Mutational analysis of a minibinder against a bacterial DUF302 protein

The target was a bacterial DUF302 domain-containing protein. Its site combined helical residues, including Leu41, Leu75 and the stretch from Thr99 to Thr104, with strand residues such as Ile35, Asn80 and Ile95. All structures and binding outcomes described here were computed, and none came from an assay.

Target sequence: MRYGRTITLDGPFEHVQRDVRQALADQGFGVLTEIDVQATLKAKLDQDIEPYLILGACNPPLAHRALGVDRSVGLLLPCNVVVRGDGDRVIVEVIDPDTMVTLTGLDAMAPVAEEAGRRLDAALGSLVGPRHGAREK

Starting binder: SDDDDDDEDEEEFLAQLLALAKEAEEVLERFEKKYGAQGNPEAIEAAKLYAAQAGIKAFFSDDKDAGLRRYQALIDFLRKKAQ

Predicted starting complex, target first:
Amino acid sequence: MRYGRTITLDGPFEHVQRDVRQALADQGFGVLTEIDVQATLKAKLDQDIEPYLILGACNPPLAHRALGVDRSVGLLLPCNVVVRGDGDRVIVEVIDPDTMVTLTGLDAMAPVAEEAGRRLDAALGSLVGPRHGAREK
Amino acid sequence: SDDDDDDEDEEEFLAQLLALAKEAEEVLERFEKKYGAQGNPEAIEAAKLYAAQAGIKAFFSDDKDAGLRRYQALIDFLRKKAQ
């Protein structure tokens, strides 16, 4: 089941996750929340998994517009970005902002979701290239 | 007898989380009935996505009570949409 866009990048996890944060910042998304799933599963359950981050990305002007359409959309914000290891590759997955439109059923949300999607696509697109040897899906 | 408070707190938290997950499943079943017959599978998938995210965020939350409250709030939001 697909929840958004996925790219696969070559490179060390720590380099890629820093580049993801910078790519988001270049598009106006600050990282407001962060879940280190690897560290948390180790601490809470003594289980070992691959590096796995869930980042909550927020573009403040777009969030302000979304809240102007429906105050309850705050339950759906910020946009999730997953960065996870896969052997010697790194998978980056970004939630499709159109899921806010489909879940709320509000057409007025569509312009905000479209702009968010365009900027998130630009962020992912900036990561694909010679620097990381990326594969697109 | 076991008097390790950390183990009991974690077991209580996991029980509360499981109860919310069961409530979320019941709400998603109603959501699926409402939107499935209308040919809107994207809304159903979006609801499942956000419910799963809320549960994951609650499980990984440093503040267990805040995590459970946020999860409950999302479940309540979905329940209203499923009316």

The 83-residue binder met the target mainly through its second and third helices. Each round introduced binder mutations into the best design so far, termed the reference, and compared the variant with it.

Round 1 combined E42S and L49F in helix 2, where Glu42 had grazed target Thr102 and Leu49 had packed against target Ile95. Predicted affinity decreased. The variant had no reliable bound pose, so the cause was unclear, although a rigid phenyl ring may have fitted poorly against Ile95.

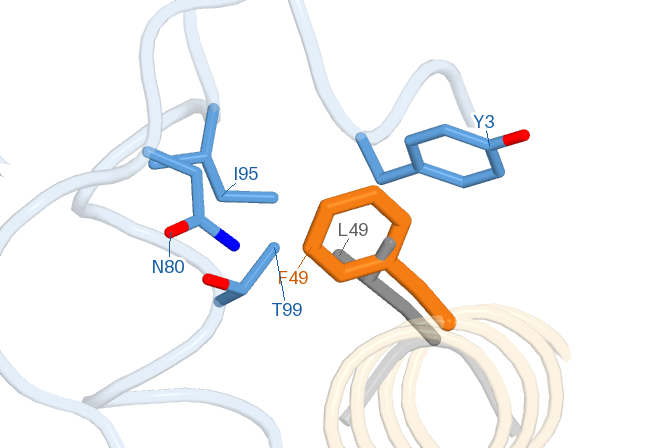
L49F near target Tyr3, Asn80, Ile95 and Thr99, with the old side chain gray, the new one orange and target residues blue. Here and below, any dashes link polar atoms that lie close in one sampled model; a bond that most other predictions lack is treated as absent in the text.

Round 2 introduced A73W in helix 3, replacing an alanine in slight contact with target Leu75. The binding prediction was weaker than for the reference. No dependable pose emerged, suggesting that this position lacked room for an indole.

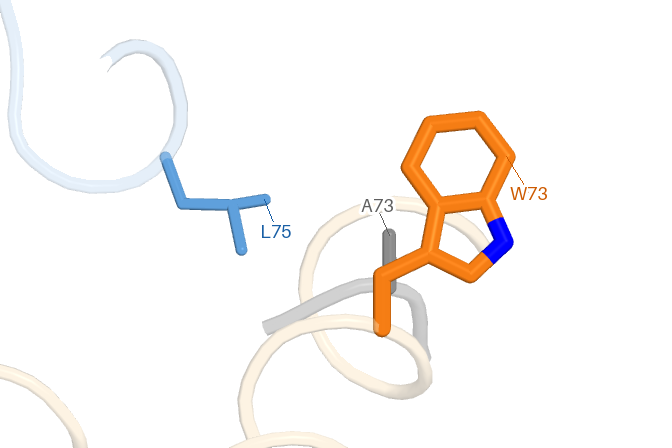
A73W beside target Leu75.

Round 3 paired E42K with A51L. Glu42 had lain at the edge of target Thr102, and Ala51 had made no stable target contact. The variant was predicted to bind about as well as the reference. Both positions remained peripheral, which probably explained their tolerance, and binder Lys64 came near the like-charged target Lys44.

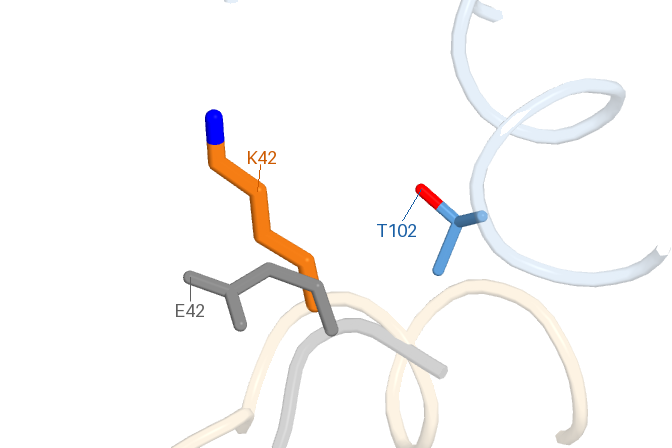
E42K beside target Thr102.

Round 4 tested I56L, K57E and F59H in helix 2. Ile56 had brushed target Ile54, while Lys57 had packed on target Ile35 and hydrogen-bonded to target Asn80. Phe59 had rested on target Leu41 and Leu45, with a backbone hydrogen bond to target Lys44. Modelled affinity fell. Without a credible pose, the effects of charge reversal and altered packing could not be separated.

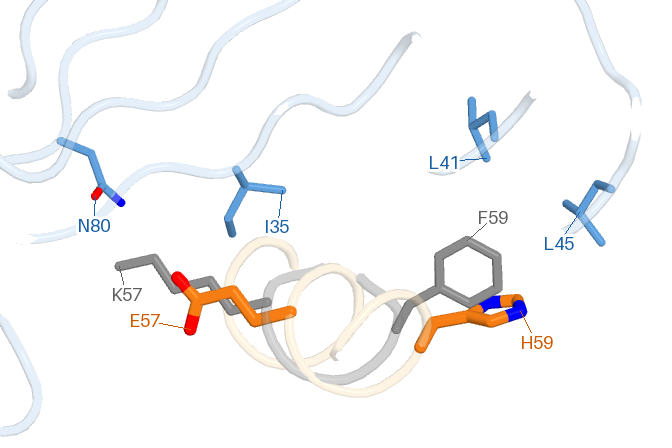
K57E and F59H with target Ile35, Leu41, Leu45 and Asn80.

Round 5 combined A43R in helix 2 with L78I and K80R in helix 3. Ala43 had only skimmed target Thr102 and Leu103, Leu78 had packed on that same leucine, and Lys80 had lacked a stable contact. Predicted binding improved, and the variant became the reference. Arg43 hydrogen-bonded to the backbone of target Thr102, Leu103 and Thr104 and packed on the first two, while binder Ala46 gained packing on Thr102. Ile78 made no lasting contact, and Arg80 grazed target Ser72. Guanidinium groups suit the exposed carbonyls at a helix end, making Arg43 a plausible contributor, though it was not tested alone.

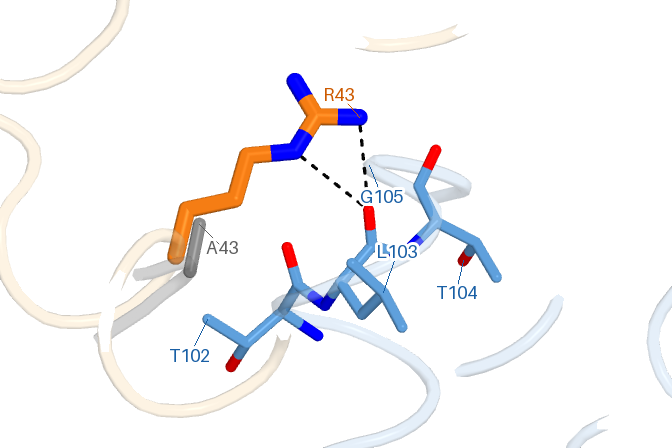
A43R with target Thr102, Leu103, Thr104 and Gly105.

Round 6 introduced E45L and Q53H in helix 2. Glu45 had packed on target Met1, and Gln53 had both packed against and hydrogen-bonded to target Asn80. The variant was predicted to bind less well than the reference. Leu45 of the binder lay against target Tyr3, and His53 kept its hold on Asn80 while adding target Ile54. These contacts did not explain the decline.

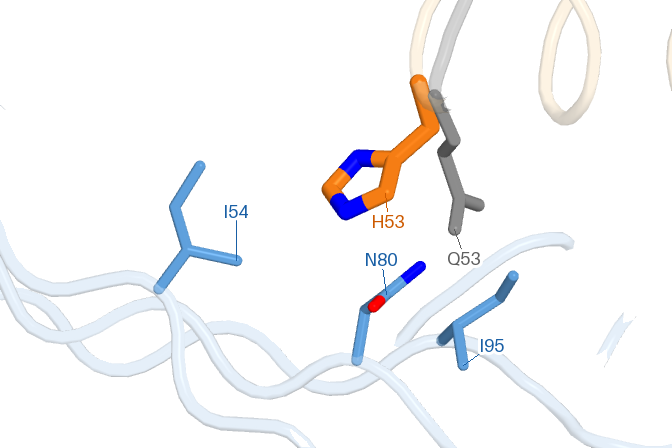
Q53H with target Ile54, Asn80 and Ile95.

Round 7 tested E10G in helix 1, where the glutamate had marginal contact with target Lys44. Predicted affinity was maintained. Gly10 made no stable contact, and binder Phe31 lost its packing on target Leu103, so neither interaction appeared essential.

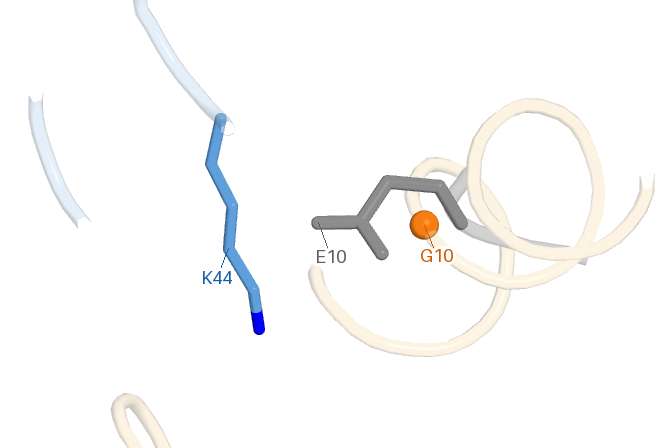
E10G near target Lys44.

Round 8 introduced K81L in helix 3. Lys81 had packed on target Thr104 and hydrogen-bonded to its backbone. The prediction indicated stronger binding, and the mutation was carried forward. Leu81 packed on target Leu103, although binder Arg43 lost its contacts with target Thr102 and binder Glu45 left target Met1. Burying leucine against leucine was probably worth more than a solvent-exposed hydrogen bond from a flexible lysine.

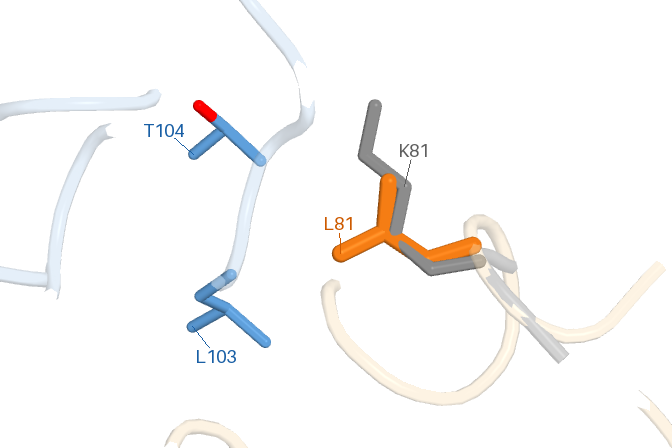
K81L with target Leu103 and Thr104.

Round 9 tested E42D, shortening a glutamate that by then packed on target Met1. The variant was predicted to bind no differently from the reference and was not retained. Asp42 kept both the charge and the Met1 contact, consistent with a conservative exchange.

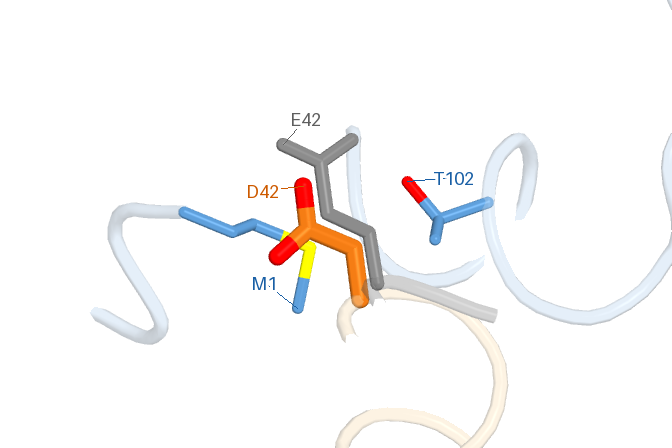
E42D with target Met1 and Thr102.

Round 10 introduced F59Y, at a residue whose backbone hydrogen-bonded to target Lys44. Computed affinity was essentially unchanged. Tyr59 touched Lys44 only lightly, suggesting that the bond mattered little and that the added hydroxyl was accommodated.

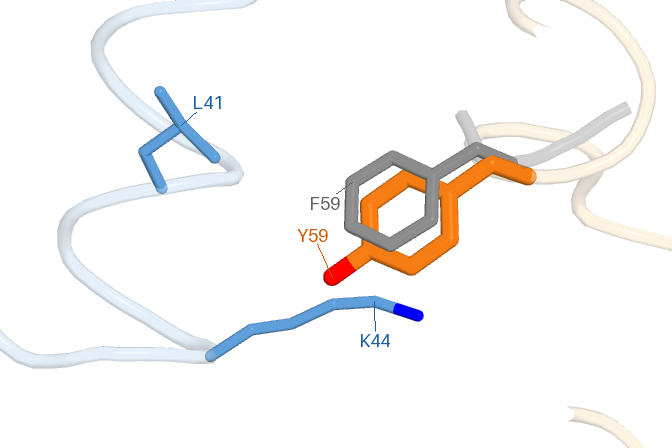
F59Y with target Leu41 and Lys44.

Round 11 paired E42R with F77V. Glu42 had contacted target Met1, and Phe77 in helix 3 had covered target Ser72, Leu75 and Thr104. Binding was predicted to weaken. Arg42 merely grazed target Thr102, and Val77 barely reached Leu75. Because position 42 had earlier tolerated lysine, lost aromatic packing was the likelier cause, though it was not isolated.

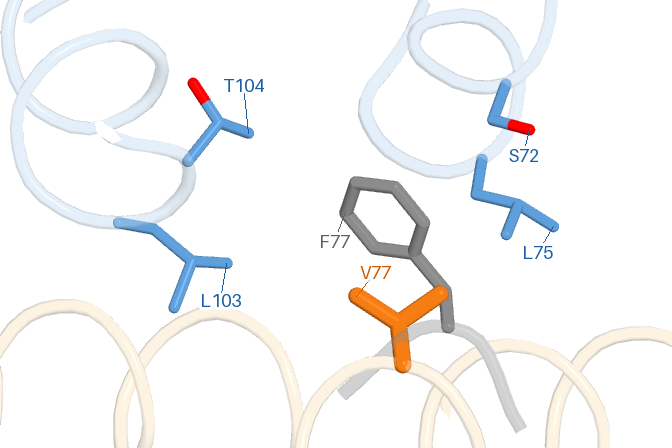
F77V with target Ser72, Leu75, Leu103 and Thr104.

Round 12 combined A46L, R70F and L74V. Ala46 had packed on target Thr102 and Leu103. In helix 3, Arg70 had lightly touched target Leu75, and Leu74 had brushed both it and target Leu76. The variant was predicted to bind worse than the reference. Leu46 additionally reached target Tyr3 and Thr99, and Phe70 and Val74 packed on Leu75. However, binder Leu49 lost target Ile95 and Thr99, and binder Glu42 lost target Met1, so the new packing may have displaced helix 2.

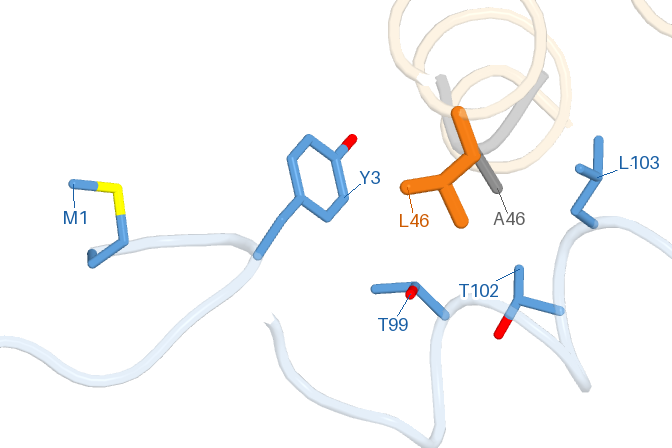
A46L with target Met1, Tyr3, Thr99, Thr102 and Leu103.

Round 13 tested R43K and E45N. Arg43 had packed on target Leu103 and hydrogen-bonded to the backbone there and at Thr104, while Glu45 had packed on and hydrogen-bonded to target Tyr3. Predicted affinity decreased. Asn45 preserved the Tyr3 contacts, but Lys43 bonded to target Thr102 and Leu103, no longer reaching Thr104. Binder Tyr50 also lost its hydrogen bond to target Thr99, and binder Ala46 and Leu49 lost some packing. Either mutation could have loosened the seating of the helix.

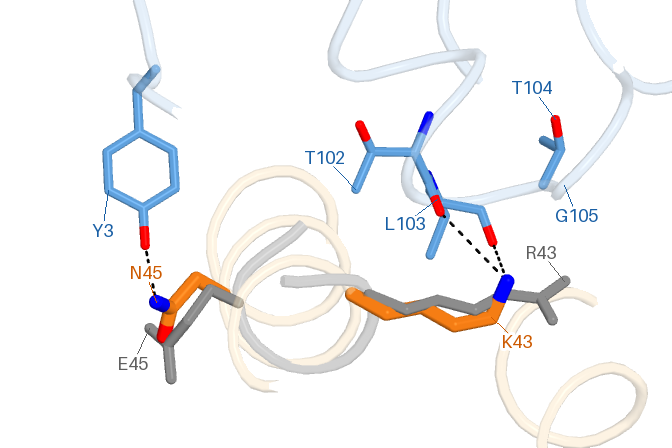
R43K and E45N with target Tyr3 and Thr102 through Gly105.

Round 14 paired E42D with A46V. Glu42 had lain against target Met1, and Ala46 against target Thr102 and Leu103. Modelled binding strengthened, and both mutations entered the reference. Asp42 packed on and hydrogen-bonded to target Tyr3, Val46 contacted target Tyr3, Thr99, Thr102 and Leu103, and binder Arg43 regained Thr102. Since E42D alone had been neutral, valine probably supplied the gain, possibly in cooperation with aspartate. It reached the same residues as leucine had, but its compact side chain left binder Leu49 on target Ile95.

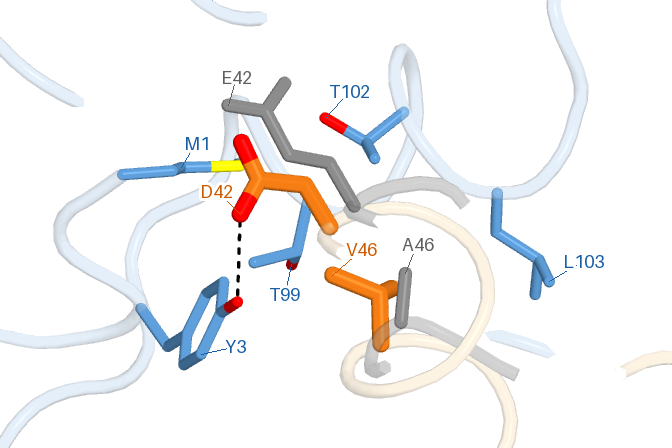
A46V and E42D with target Met1, Tyr3, Thr99, Thr102 and Leu103.

Round 15 combined F31I, Q53L and K57F. Phe31 in helix 1 had grazed target Leu103, and both Gln53 and Lys57 had hydrogen-bonded to target Asn80. The variant was predicted to bind far worse than the reference. Ile31 made no stable contact, Leu53 only skimmed target Asn80 and Ile95, and Phe57 packed on target Ile35 and Asn80. Binder Arg43 also lost its bond to target Thr104. Surrounding the Asn80 amide with nonpolar groups in place of its bonding partners was a plausible cause.

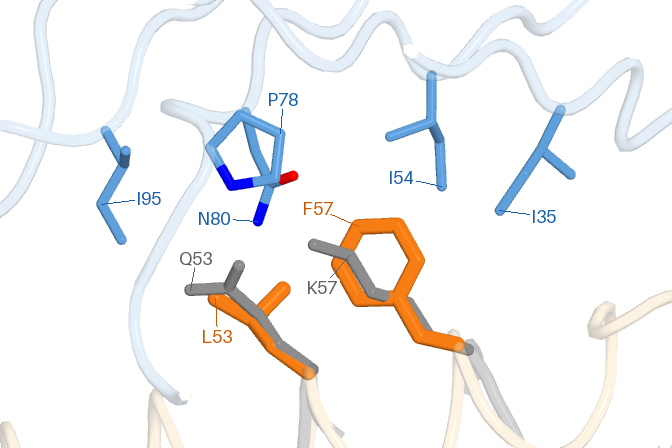
K57F and Q53L with target Ile35, Ile54, Pro78, Asn80 and Ile95.

Round 16 introduced D42N and E45R. Both original residues had packed on target Tyr3, and Asp42 had hydrogen-bonded to it. Computed affinity declined. Arg45 stayed on Tyr3, but Asn42 shifted to target Met1, and binder Gln53 lost its packing on target Asn80. The missing tyrosine bond or the removal of both negative charges may have been responsible.

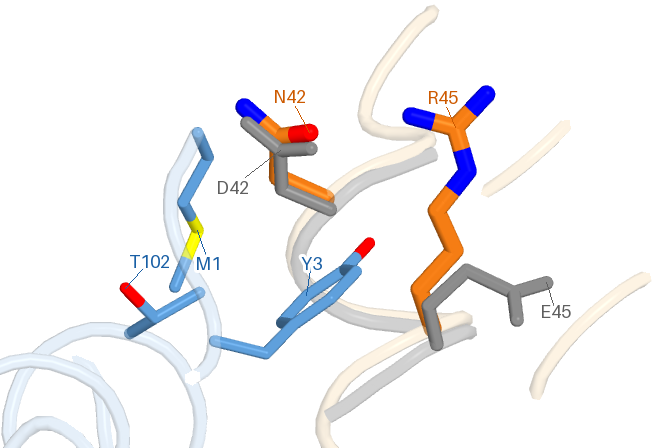
D42N and E45R with target Met1, Tyr3 and Thr102.

Round 17 paired K57Q with D62K. Lys57 had hydrogen-bonded to target Asn80, whereas Asp62, in a loop, had no stable contact. Predicted binding was unchanged. Gln57 lightly touched target Ile35 and Asn80, Lys62 remained uninvolved, and binder Arg70 and Ala73 gained contacts with target Leu75. The lysine's bond thus seemed dispensable when Gln53 was present and the replacement was polar.

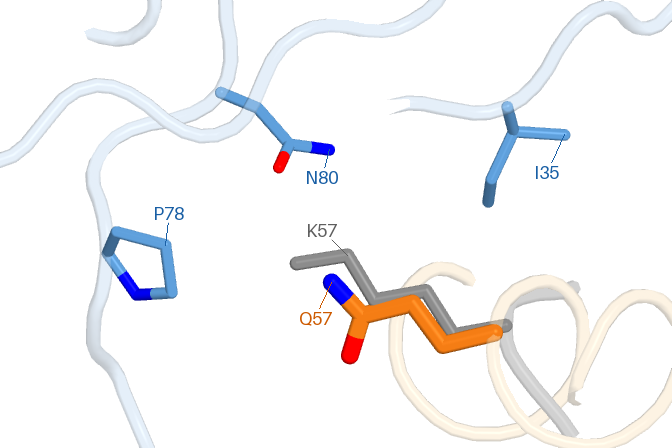
K57Q with target Ile35, Pro78 and Asn80.

Round 18 tested Y35F at a helix 1 position without stable target contact. The variant was predicted to match the reference. Phe35 likewise stayed out of the interface, which probably made the hydroxyl unimportant.

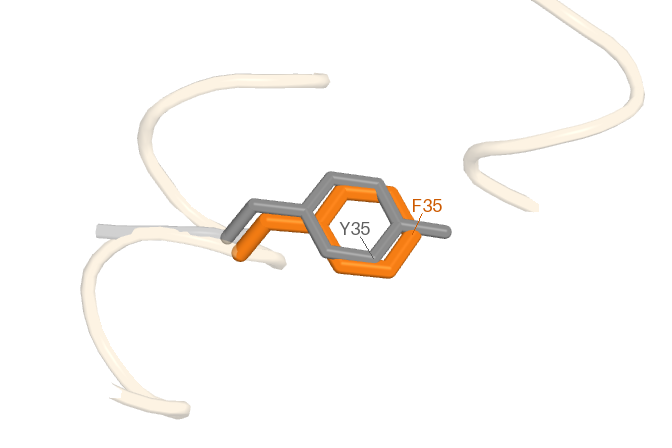
Y35F, with no target residue close enough to be drawn.

Round 19 combined K57Q and F59Y. Lys57 had bonded to target Asn80, and Phe59 had brushed target Leu41 and Lys44. Predicted affinity was maintained. Gln57 barely contacted Asn80, and the Tyr59 backbone hydrogen-bonded to Lys44, in keeping with the earlier tolerance at both positions.

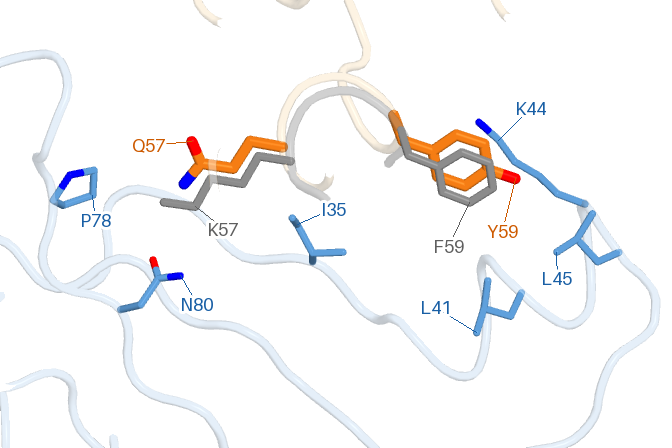
F59Y and K57Q with target Ile35, Leu41, Lys44, Leu45, Pro78 and Asn80.

The best design was that of round 14, carrying E42D, A43R, A46V, L78I, K80R and K81L. It had a confidently modelled interface and was predicted to bind far better than the starting binder.

Final binder: SDDDDDDEDEEEFLAQLLALAKEAEEVLERFEKKYGAQGNPDRIEVAKLYAAQAGIKAFFSDDKDAGLRRYQALIDFIRRLAQ

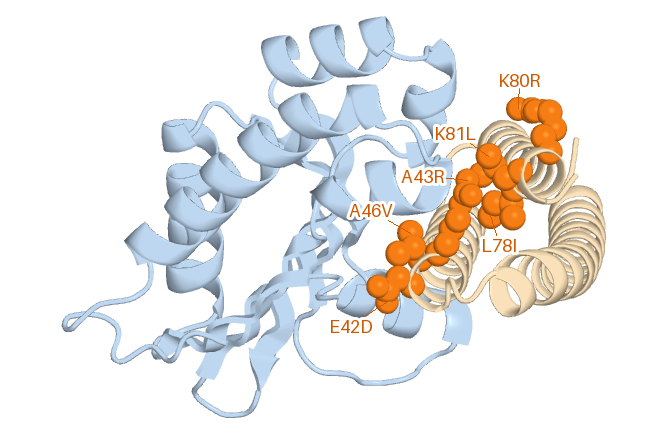
The final complex, with the target pale blue, the binder pale orange and side chains that differ from the start as orange spheres.

Overall, the predictions favored closely fitted nonpolar packing around target Leu103, with a compact valine at binder position 46 and leucine at 81. They also favored keeping binder Leu49 on target Ile95 and binder Phe77 on target Leu75. Two unmutated binder aromatics completed this surface: Tyr50 against target Leu76, Ile95, Thr99 and Leu103, and Phe60 against target Ile35, Val37, Thr40 and Leu41. The preferred polar partners were binder Arg43 for the target backbone from Thr102 to Thr104, binder Asp42 and Glu45 beside target Tyr3, and binder Gln53 with lysine or glutamine at 57 beside target Asn80. The predictions disfavored tryptophan at binder position 73 and, on evidence from combined mutations only, a small residue at 77, added bulk at 49, anything larger than valine at 46, and nonpolar replacements for both partners of target Asn80.